# Side-chain chemistry at an antibody interface with a DUF86 protein

A surface that mixes acidic and basic side chains poses a problem of placement: a charge that pairs with one residue may be repelled by its neighbor. The largely helical site considered here, on a DUF86 domain-containing protein from Actinomycetes, intersperses aspartates and arginines with uncharged side chains. The binder is an antibody Fv. All structures and outcomes described are computational predictions, not laboratory measurements.

Target sequence: MSGKELRPDRHALLELDALLDQIARRRDAGNRTRYDTDADYRWVLHRLWIAVGNEAHAYTEAAGLHPLKVQPWGTLYRLRNVIAHTRLPDIDEDHVWRMTVMRLDSLRDTVRKHLN

Starting design: VH: DVQLQESGPSLVKPSQTLSLTCSVTGDSSNSGKLSWIRKFPGNRLEYMGYVFDPEMIDYNPSLKSRISITRDTSKNQYYLDLNSVTTEDTATYYCANGNFHYWGQGTLVTVSA VL: DIVLTQSPATLSVTPGNSVSLSCRASQSIYNRLHWYQQKSHESPRLLIKAATILDSGIPSRFSGSGSGTDFTLSINSVETEDFGMYFCQQIRSAPYTFGGGTKLEIK

This is the structural model for those sequences.
Amino acid sequence: MSGKELRPDRHALLELDALLDQIARRRDAGNRTRYDTDADYRWVLHRLWIAVGNEAHAYTEAAGLHPLKVQPWGTLYRLRNVIAHTRLPDIDEDHVWRMTVMRLDSLRDTVRKHLN
Amino acid sequence: DVQLQESGPSLVKPSQTLSLTCSVTGDSSNSGKLSWIRKFPGNRLEYMGYVFDPEMIDYNPSLKSRISITRDTSKNQYYLDLNSVTTEDTATYYCANGNFHYWGQGTLVTVSA
Amino acid sequence: DIVLTQSPATLSVTPGNSVSLSCRASQSIYNRLHWYQQKSHESPRLLIKAATILDSGIPSRFSGSGSGTDFTLSINSVETEDFGMYFCQQIRSAPYTFGGGTKLEIK
């Protein structure tokens, strides 16, 4: 029975799984109208996607992968950079919502496969 | 300080594929989203689609069977392919960044026999 | 698709006078509307973003108002460089459709 510490790449994947679950719960409790009209709901989703991108970057660093060229981690880090470095009126909100509803489940599957 | 520039042929024959390139400079982070827009004679603008990465692409339903937008991961370049063109595809073609603040200068493509 | 209807199609104005251009959406797009100016042989120039926010470098004589389905671009004291085409674009939901445009011309 190993008492070894959790590897950094596996730690990042566990954090990704938890963050994507938090996004999924908010997607399921909300809708596009709430995203358009409730700034608190929208900004929490922004912050969660930023956190996802940060952990994707941490994973690529720990795994020795290029941070932008290996998918899906590169896409997640690029999304983080766009949200984090763009003034609020300039954020492409339709794109963020489409990531939340169209790509989320495939991202969760990918992370879970890497954990196994 | 982002700059976008369209390039490709100015004349394409009907039934052929129109192929354009958008070159992006001044973006050290590899720009997120890139859209293609065209302007017809008579000043009508049409959103054609975007690419964010190979797995996040959107096409205008009016073009869905004919359009492909792709990104070269080794270059800072984006591509538009429009299949089976007709004279009704004659337009000035633009690329624009994800928030539509930066636009290329546009390239006129004429479809004629 | 979300249809944007711009009116009038052509607007003639004497420099120094003020004008308002209309854009109406077929369904609510909240504040997710951009306004552009396009002069002959130029690329579209973003003027107003999110219905009401002036883009950087745009003169303060331009302003935007409205939300939901009814939007207005106002130009206070039109100048000679303001003549050209004006387009609205919805950015709420792809495809990001444009209005048919309003031509602003000298009276």

Numbering is sequential along each chain and follows no antibody scheme. Binder residues carry the prefix VH or VL; unprefixed residues belong to the target. The starting design serves as the current lead until a mutant replaces it.

## 1. VH Lys33→Tyr, VH Glu55→Asp and VL Arg32→His

This mutant scores far below the starting design. The original residues, in CDR-H1, CDR-H2 and CDR-L1, form salt bridges with Asp92, Arg103 and Asp36, respectively. Removing positive charges that face aspartates may explain the loss, but the mutant cannot be placed reliably on the target, and no mutation can be singled out.

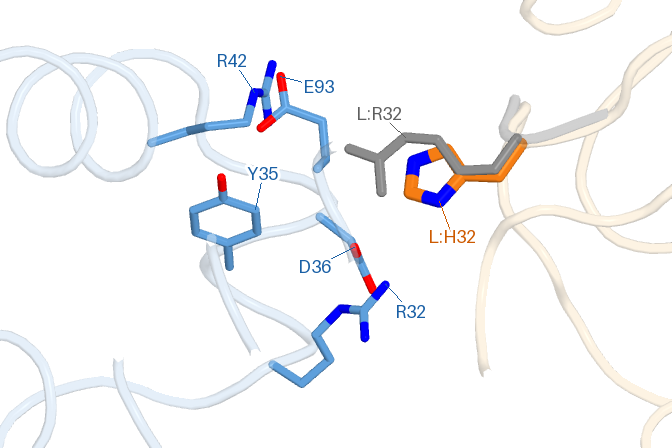
VL Arg32→His is overlaid on the earlier pose near target Arg32, Asp36 and Glu93, with the old side chain gray, the new one orange and target residues blue. Throughout, dashed lines are the polar contacts of just the one model drawn; the text goes by what most predictions agree on, which may be fewer bonds.

## 2. VH Met56→Phe

The calculation favors this CDR-H2 mutant, which becomes the current lead. Methionine lies against His95, Arg98, Met99 and Arg103. Phenylalanine keeps these neighbors and reaches Met102, while VH Tyr50 gains packing against His95. The broad, rigid ring probably covers this patch more fully.

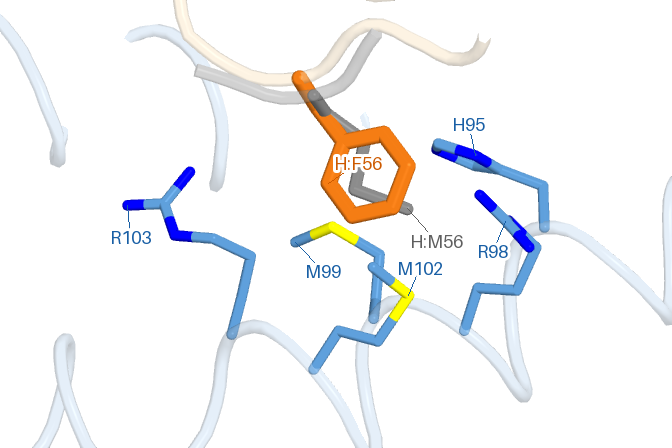
VH Met56→Phe is shown with His95, Arg98, Met99, Met102 and Arg103.

## 3. VH Phe52→Thr, VH Glu55→Gln and VH Asp58→Trp

These CDR-H2 mutations give a much poorer predicted binder. In the current lead, VH Phe52 rests against Thr75, Arg78, Leu79 and His95, while VH Glu55 pairs with Arg103 and VH Asp58 with Arg98. No dependable binding mode emerges, plausibly because aromatic packing and charge pairing are removed together.

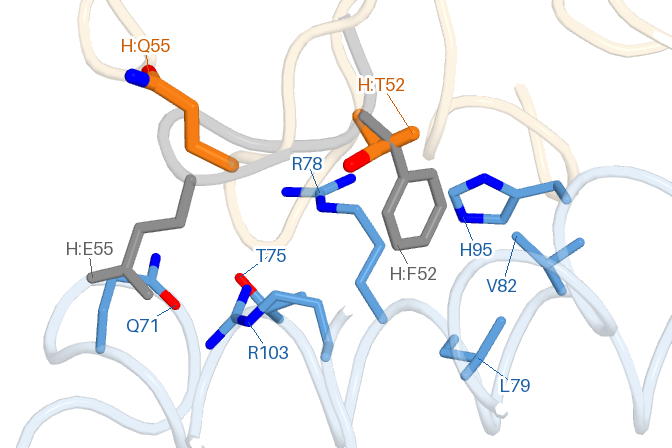
VH Phe52→Thr and VH Glu55→Gln are overlaid on the earlier pose near Thr75, Arg78, His95 and Arg103.

## 4. VH Phe52→Tyr, VH Phe56→Asn and VL Ser93→Tyr

This combination is strongly disfavored. It adds polarity at both CDR-H2 phenylalanines, which share His95 as a neighbor, and enlarges a CDR-L3 serine that only grazes target Arg32 and Asp94. Lost packing or crowding could be responsible, but the modelled complex is too uncertain to tell.

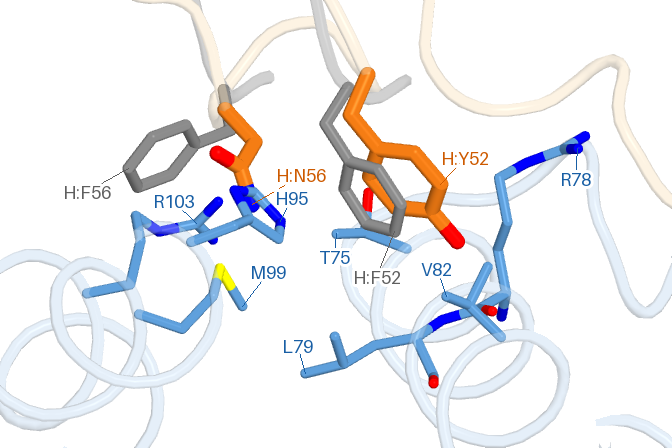
VH Phe52→Tyr and VH Phe56→Asn are superimposed on the earlier pose beside Leu79, His95 and Met99.

## 5. VH Ser31→Trp and VH Glu55→Asp

The mutant is predicted to bind more tightly, and both mutations are carried forward. In CDR-H1, tryptophan only brushes Arg78 and Val82, as serine does. The shorter aspartate gives up glutamate's salt bridge to Arg103 and its packing against Gln71.

These local contacts do not explain the gain. New packing elsewhere may contribute: VH Asn30 meets His85, VH Lys33 settles against Asp92, and framework VH Arg71 meets Arg78.

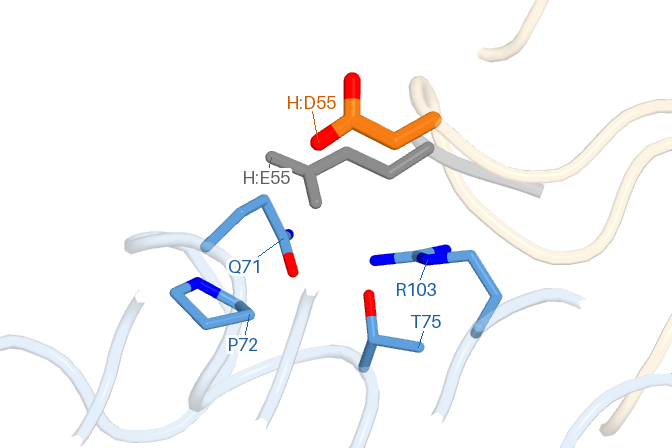
VH Glu55→Asp is shown with Gln71, Pro72, Thr75 and Arg103.

## 6. VL Tyr30→Lys

This single CDR-L1 mutation scores far below the current lead. Tyrosine lies across Asp36 and Thr37, whereas lysine hydrogen-bonds to the Asp36 backbone and brings a positive charge near Arg42. Other contacts rearrange, and VH Tyr50 loses its hydrogen bond to Arg98. Lost ring packing and added repulsion probably outweigh the new interactions.

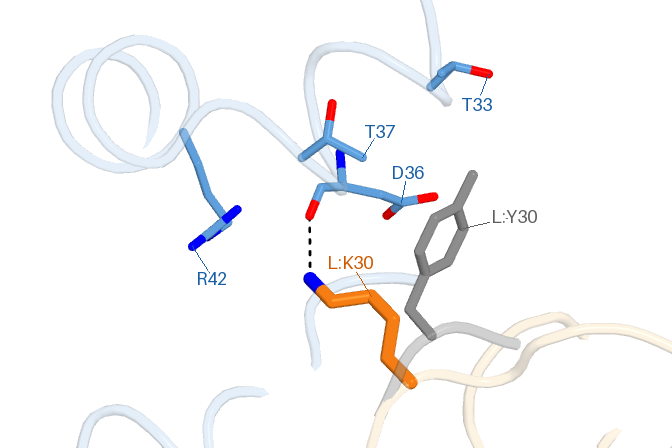
VL Tyr30→Lys appears beside Thr33, Asp36, Thr37 and Arg42.

## 7. VH Asp53→Arg and VL Tyr96→Arg

Much weaker binding is predicted for this pair. In the current lead, the CDR-H2 aspartate hydrogen-bonds to Thr75 and the CDR-L3 tyrosine to Asp94, each also packing against its partner. Long, cationic side chains may fit these close contacts poorly, although the mutant yields no trustworthy structure to confirm this.

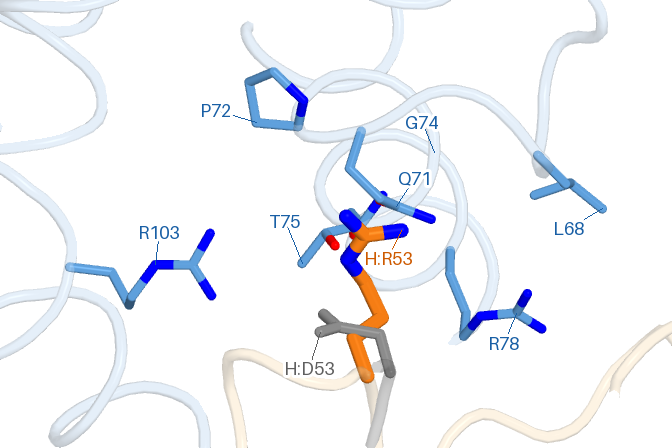
VH Asp53→Arg is overlaid on the earlier pose near Thr75, Arg78 and Arg103.

## 8. VH Gly98→Ser, VL Arg92→His and VL Tyr96→Ile

The calculation strongly disfavors this mutant. In CDR-L3, histidine hydrogen-bonds to target Arg32 but lacks the former salt bridge to Asp36, and isoleucine loses tyrosine's hold on Asp94. The CDR-H3 serine makes no persistent contact where glycine skims Asp92. Disengagement from the aspartates is a likely cause.

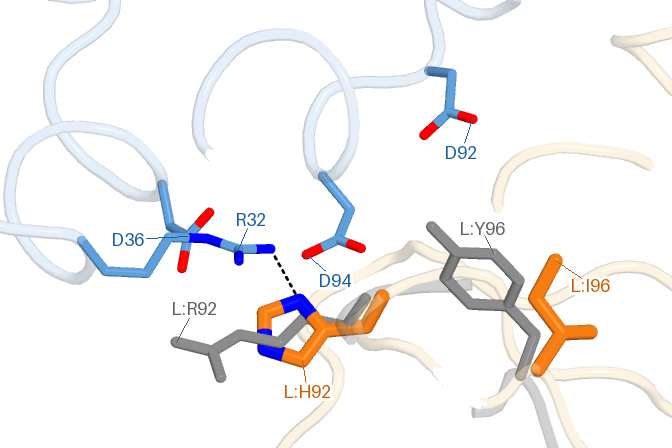
VL Arg92→His and VL Tyr96→Ile are shown with target Arg32, Asp36, Asp92 and Asp94.

## 9. VL Arg32→Phe and VL Tyr96→Arg

The result is a far poorer predicted binder, with no well-defined placement. Phenylalanine can offer Asp36 neither the original salt bridge nor a side-chain hydrogen bond, and the tyrosine facing Asp94 is again removed. Mutants 7 to 9 suggest that VL Tyr96 matters, though none changes it alone.

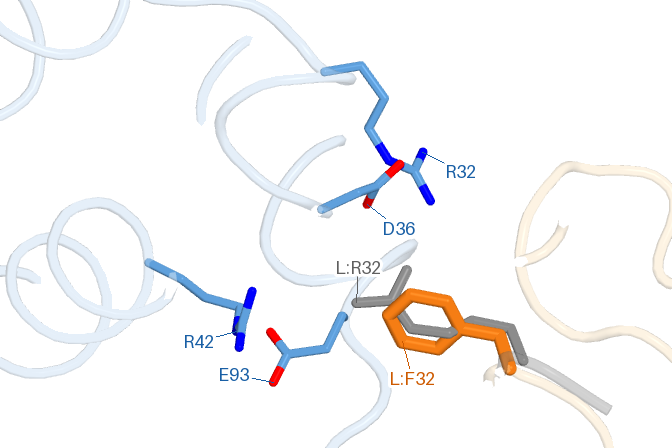
VL Arg32→Phe appears with target Arg32, Asp36, Arg42 and Glu93.

## 10. VH Lys33→Asn and VH Phe52→Tyr

Together these mutations score far below the current lead. Asparagine reduces the Asp92 salt bridge to a hydrogen bond. Tyrosine hydrogen-bonds to the backbone of Thr75 and Leu79 but no longer packs against Leu79, and neighboring CDR-H2 packing also thins. The new polar contacts apparently do not repay the lost charge pairing and nonpolar contact.

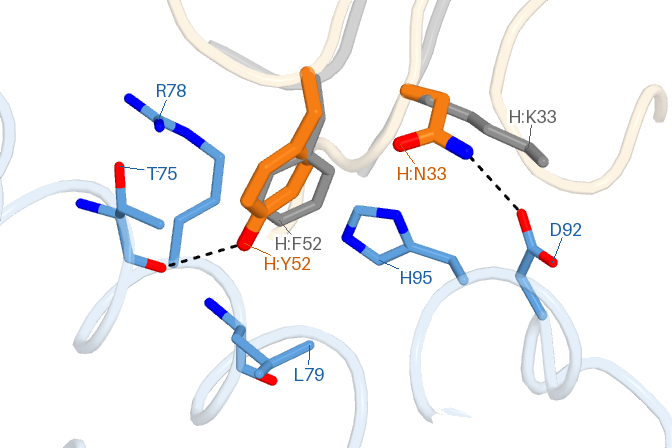
VH Phe52→Tyr and VH Lys33→Asn are shown with Thr75, Leu79, Asp92 and His95.

## 11. VL Arg32→Tyr and VL Arg92→Gln

This mutant scores above the current lead and replaces it. Both original arginines form salt bridges with Asp36, but both sit near target Arg32, and VL Arg32 also approaches Arg42. Tyrosine and glutamine hydrogen-bond to Asp36 instead, with the ring lying against Asp36 and Glu93. VH Asn99 also gains contact with Asp92. Neutral donors plausibly satisfy the aspartate while easing repulsion.

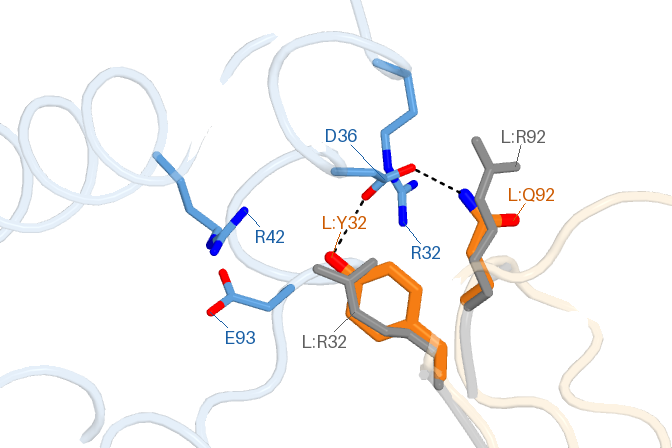
VL Arg32→Tyr and VL Arg92→Gln appear beside target Arg32, Asp36, Arg42 and Glu93.

## 12. VH Phe56→Ala

The alanine mutant is predicted to bind far more weakly. Its position on the target is unresolved, and a methyl group presumably cannot replace the ring's packing against His95, Arg98, Met99 and Arg103. Alanine also offers no polar interaction in exchange.

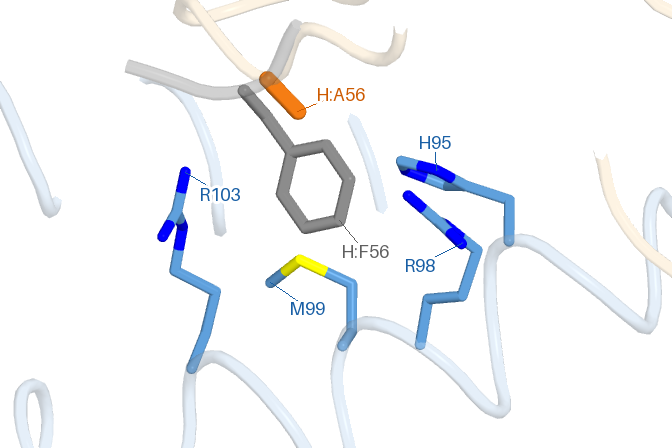
VH Phe56→Ala is overlaid on the earlier pose with His95, Arg98, Met99 and Arg103.

## 13. VH Asp55→Gln and VH Phe56→Ile

This pair is heavily disfavored by the calculation. In the current lead, VH Asp55 touches Gln71 and makes a backbone hydrogen bond with Arg103. The mutations remove a negative charge near that arginine and exchange a flat ring for a branched chain. Either could be costly, and no reliable complex is available to distinguish them.

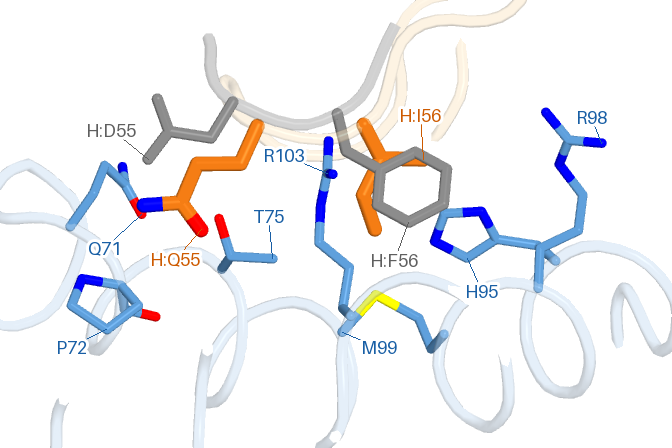
VH Phe56→Ile and VH Asp55→Gln are superimposed on the earlier pose near Gln71, His95, Arg98 and Arg103.

## 14. VH Lys33→Arg, VH Phe56→Asp and VL Gln92→Arg

A better predicted binder results and becomes the current lead. VH Arg33 keeps the Asp92 salt bridge and adds packing against His95, despite approaching Arg98. VH Asp56 trades ring packing for a hydrogen bond to His95, and its charge may suit the nearby arginines. VL Arg92 recovers its salt bridge to Asp36, perhaps more easily tolerated now that VL position 32 is neutral.

Elsewhere, VH Phe52 and VH Asp53 engage Arg78 more closely, while VH Tyr50 releases His95. The gain belongs to the combination, which shows that a ring at VH position 56 is dispensable in this setting.

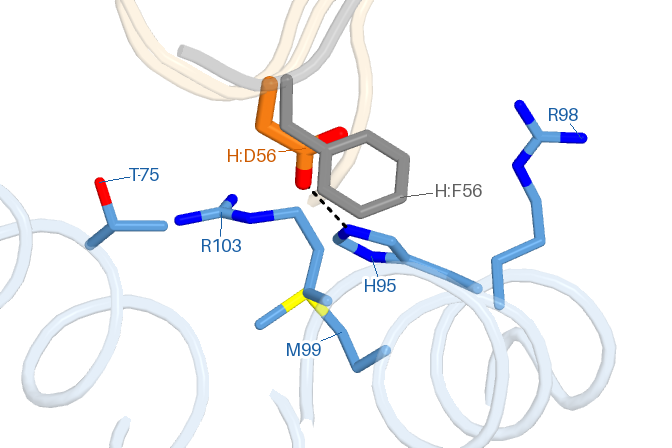
VH Phe56→Asp is shown with Thr75, His95, Arg98, Met99 and Arg103.

## 15. VH Arg33→Thr and VH Tyr50→Arg

This mutant scores far below the current lead. Threonine scarcely reaches Asp92 or His95, and the new CDR-H2 arginine takes over the Asp92 salt bridge in place of tyrosine's hydrogen bond to Arg98. The binder shifts, and VH Phe52 loses its Thr75 packing and its backbone hydrogen bond with Arg78. The position supplying the charge therefore seems to matter.

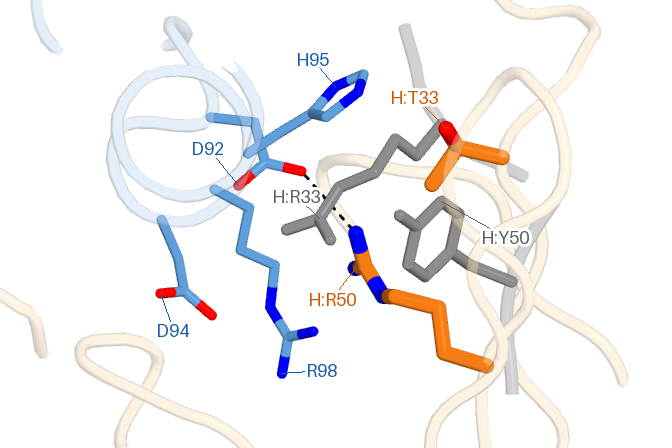
VH Arg33→Thr and VH Tyr50→Arg appear with Asp92, Asp94, His95 and Arg98.

## What the predictions favor

Mutant 14 is the best design overall and scores far above the start. It carries VH Ser31→Trp, VH Lys33→Arg, VH Glu55→Asp, VH Met56→Asp and VL Arg32→Tyr.

Final design: VH: DVQLQESGPSLVKPSQTLSLTCSVTGDSSNWGRLSWIRKFPGNRLEYMGYVFDPDDIDYNPSLKSRISITRDTSKNQYYLDLNSVTTEDTATYYCANGNFHYWGQGTLVTVSA VL: DIVLTQSPATLSVTPGNSVSLSCRASQSIYNYLHWYQQKSHESPRLLIKAATILDSGIPSRFSGSGSGTDFTLSINSVETEDFGMYFCQQIRSAPYTFGGGTKLEIK

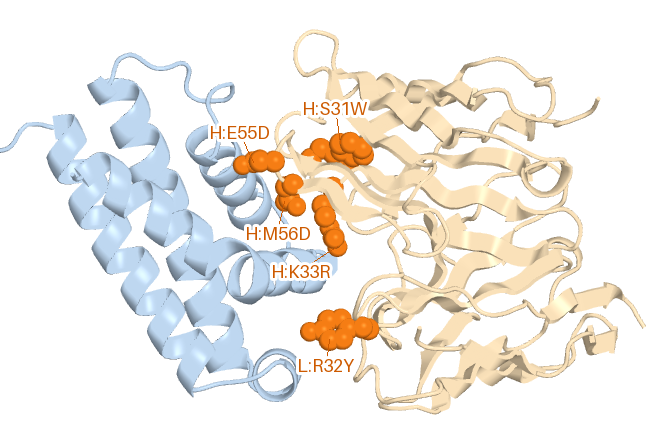
The final complex is shown with the target pale blue, the binder pale orange and side chains that differ from the start as orange spheres.

In VH, the predictions favor a cation at position 33 facing Asp92, and phenylalanine at position 52 against Thr75, Arg78, Leu79 and His95. They also favor an acidic CDR-H2, in which VH Asp53, VH Asp55 and VH Asp58 pair with Arg78, Arg103 and Arg98, respectively. VH position 56 accepts phenylalanine for packing or, with the accompanying mutations, aspartate for hydrogen bonding.

In VL, the favored arrangement places tyrosines at positions 30 and 32 around Asp36, arginine or glutamine at position 92, and tyrosine at position 96 against Asp94. Single mutations argue directly against lysine at VL position 30 and alanine at VH position 56. Combined mutations argue, less decisively, against neutralizing VH position 33 or replacing VH Phe52 or VL Tyr96.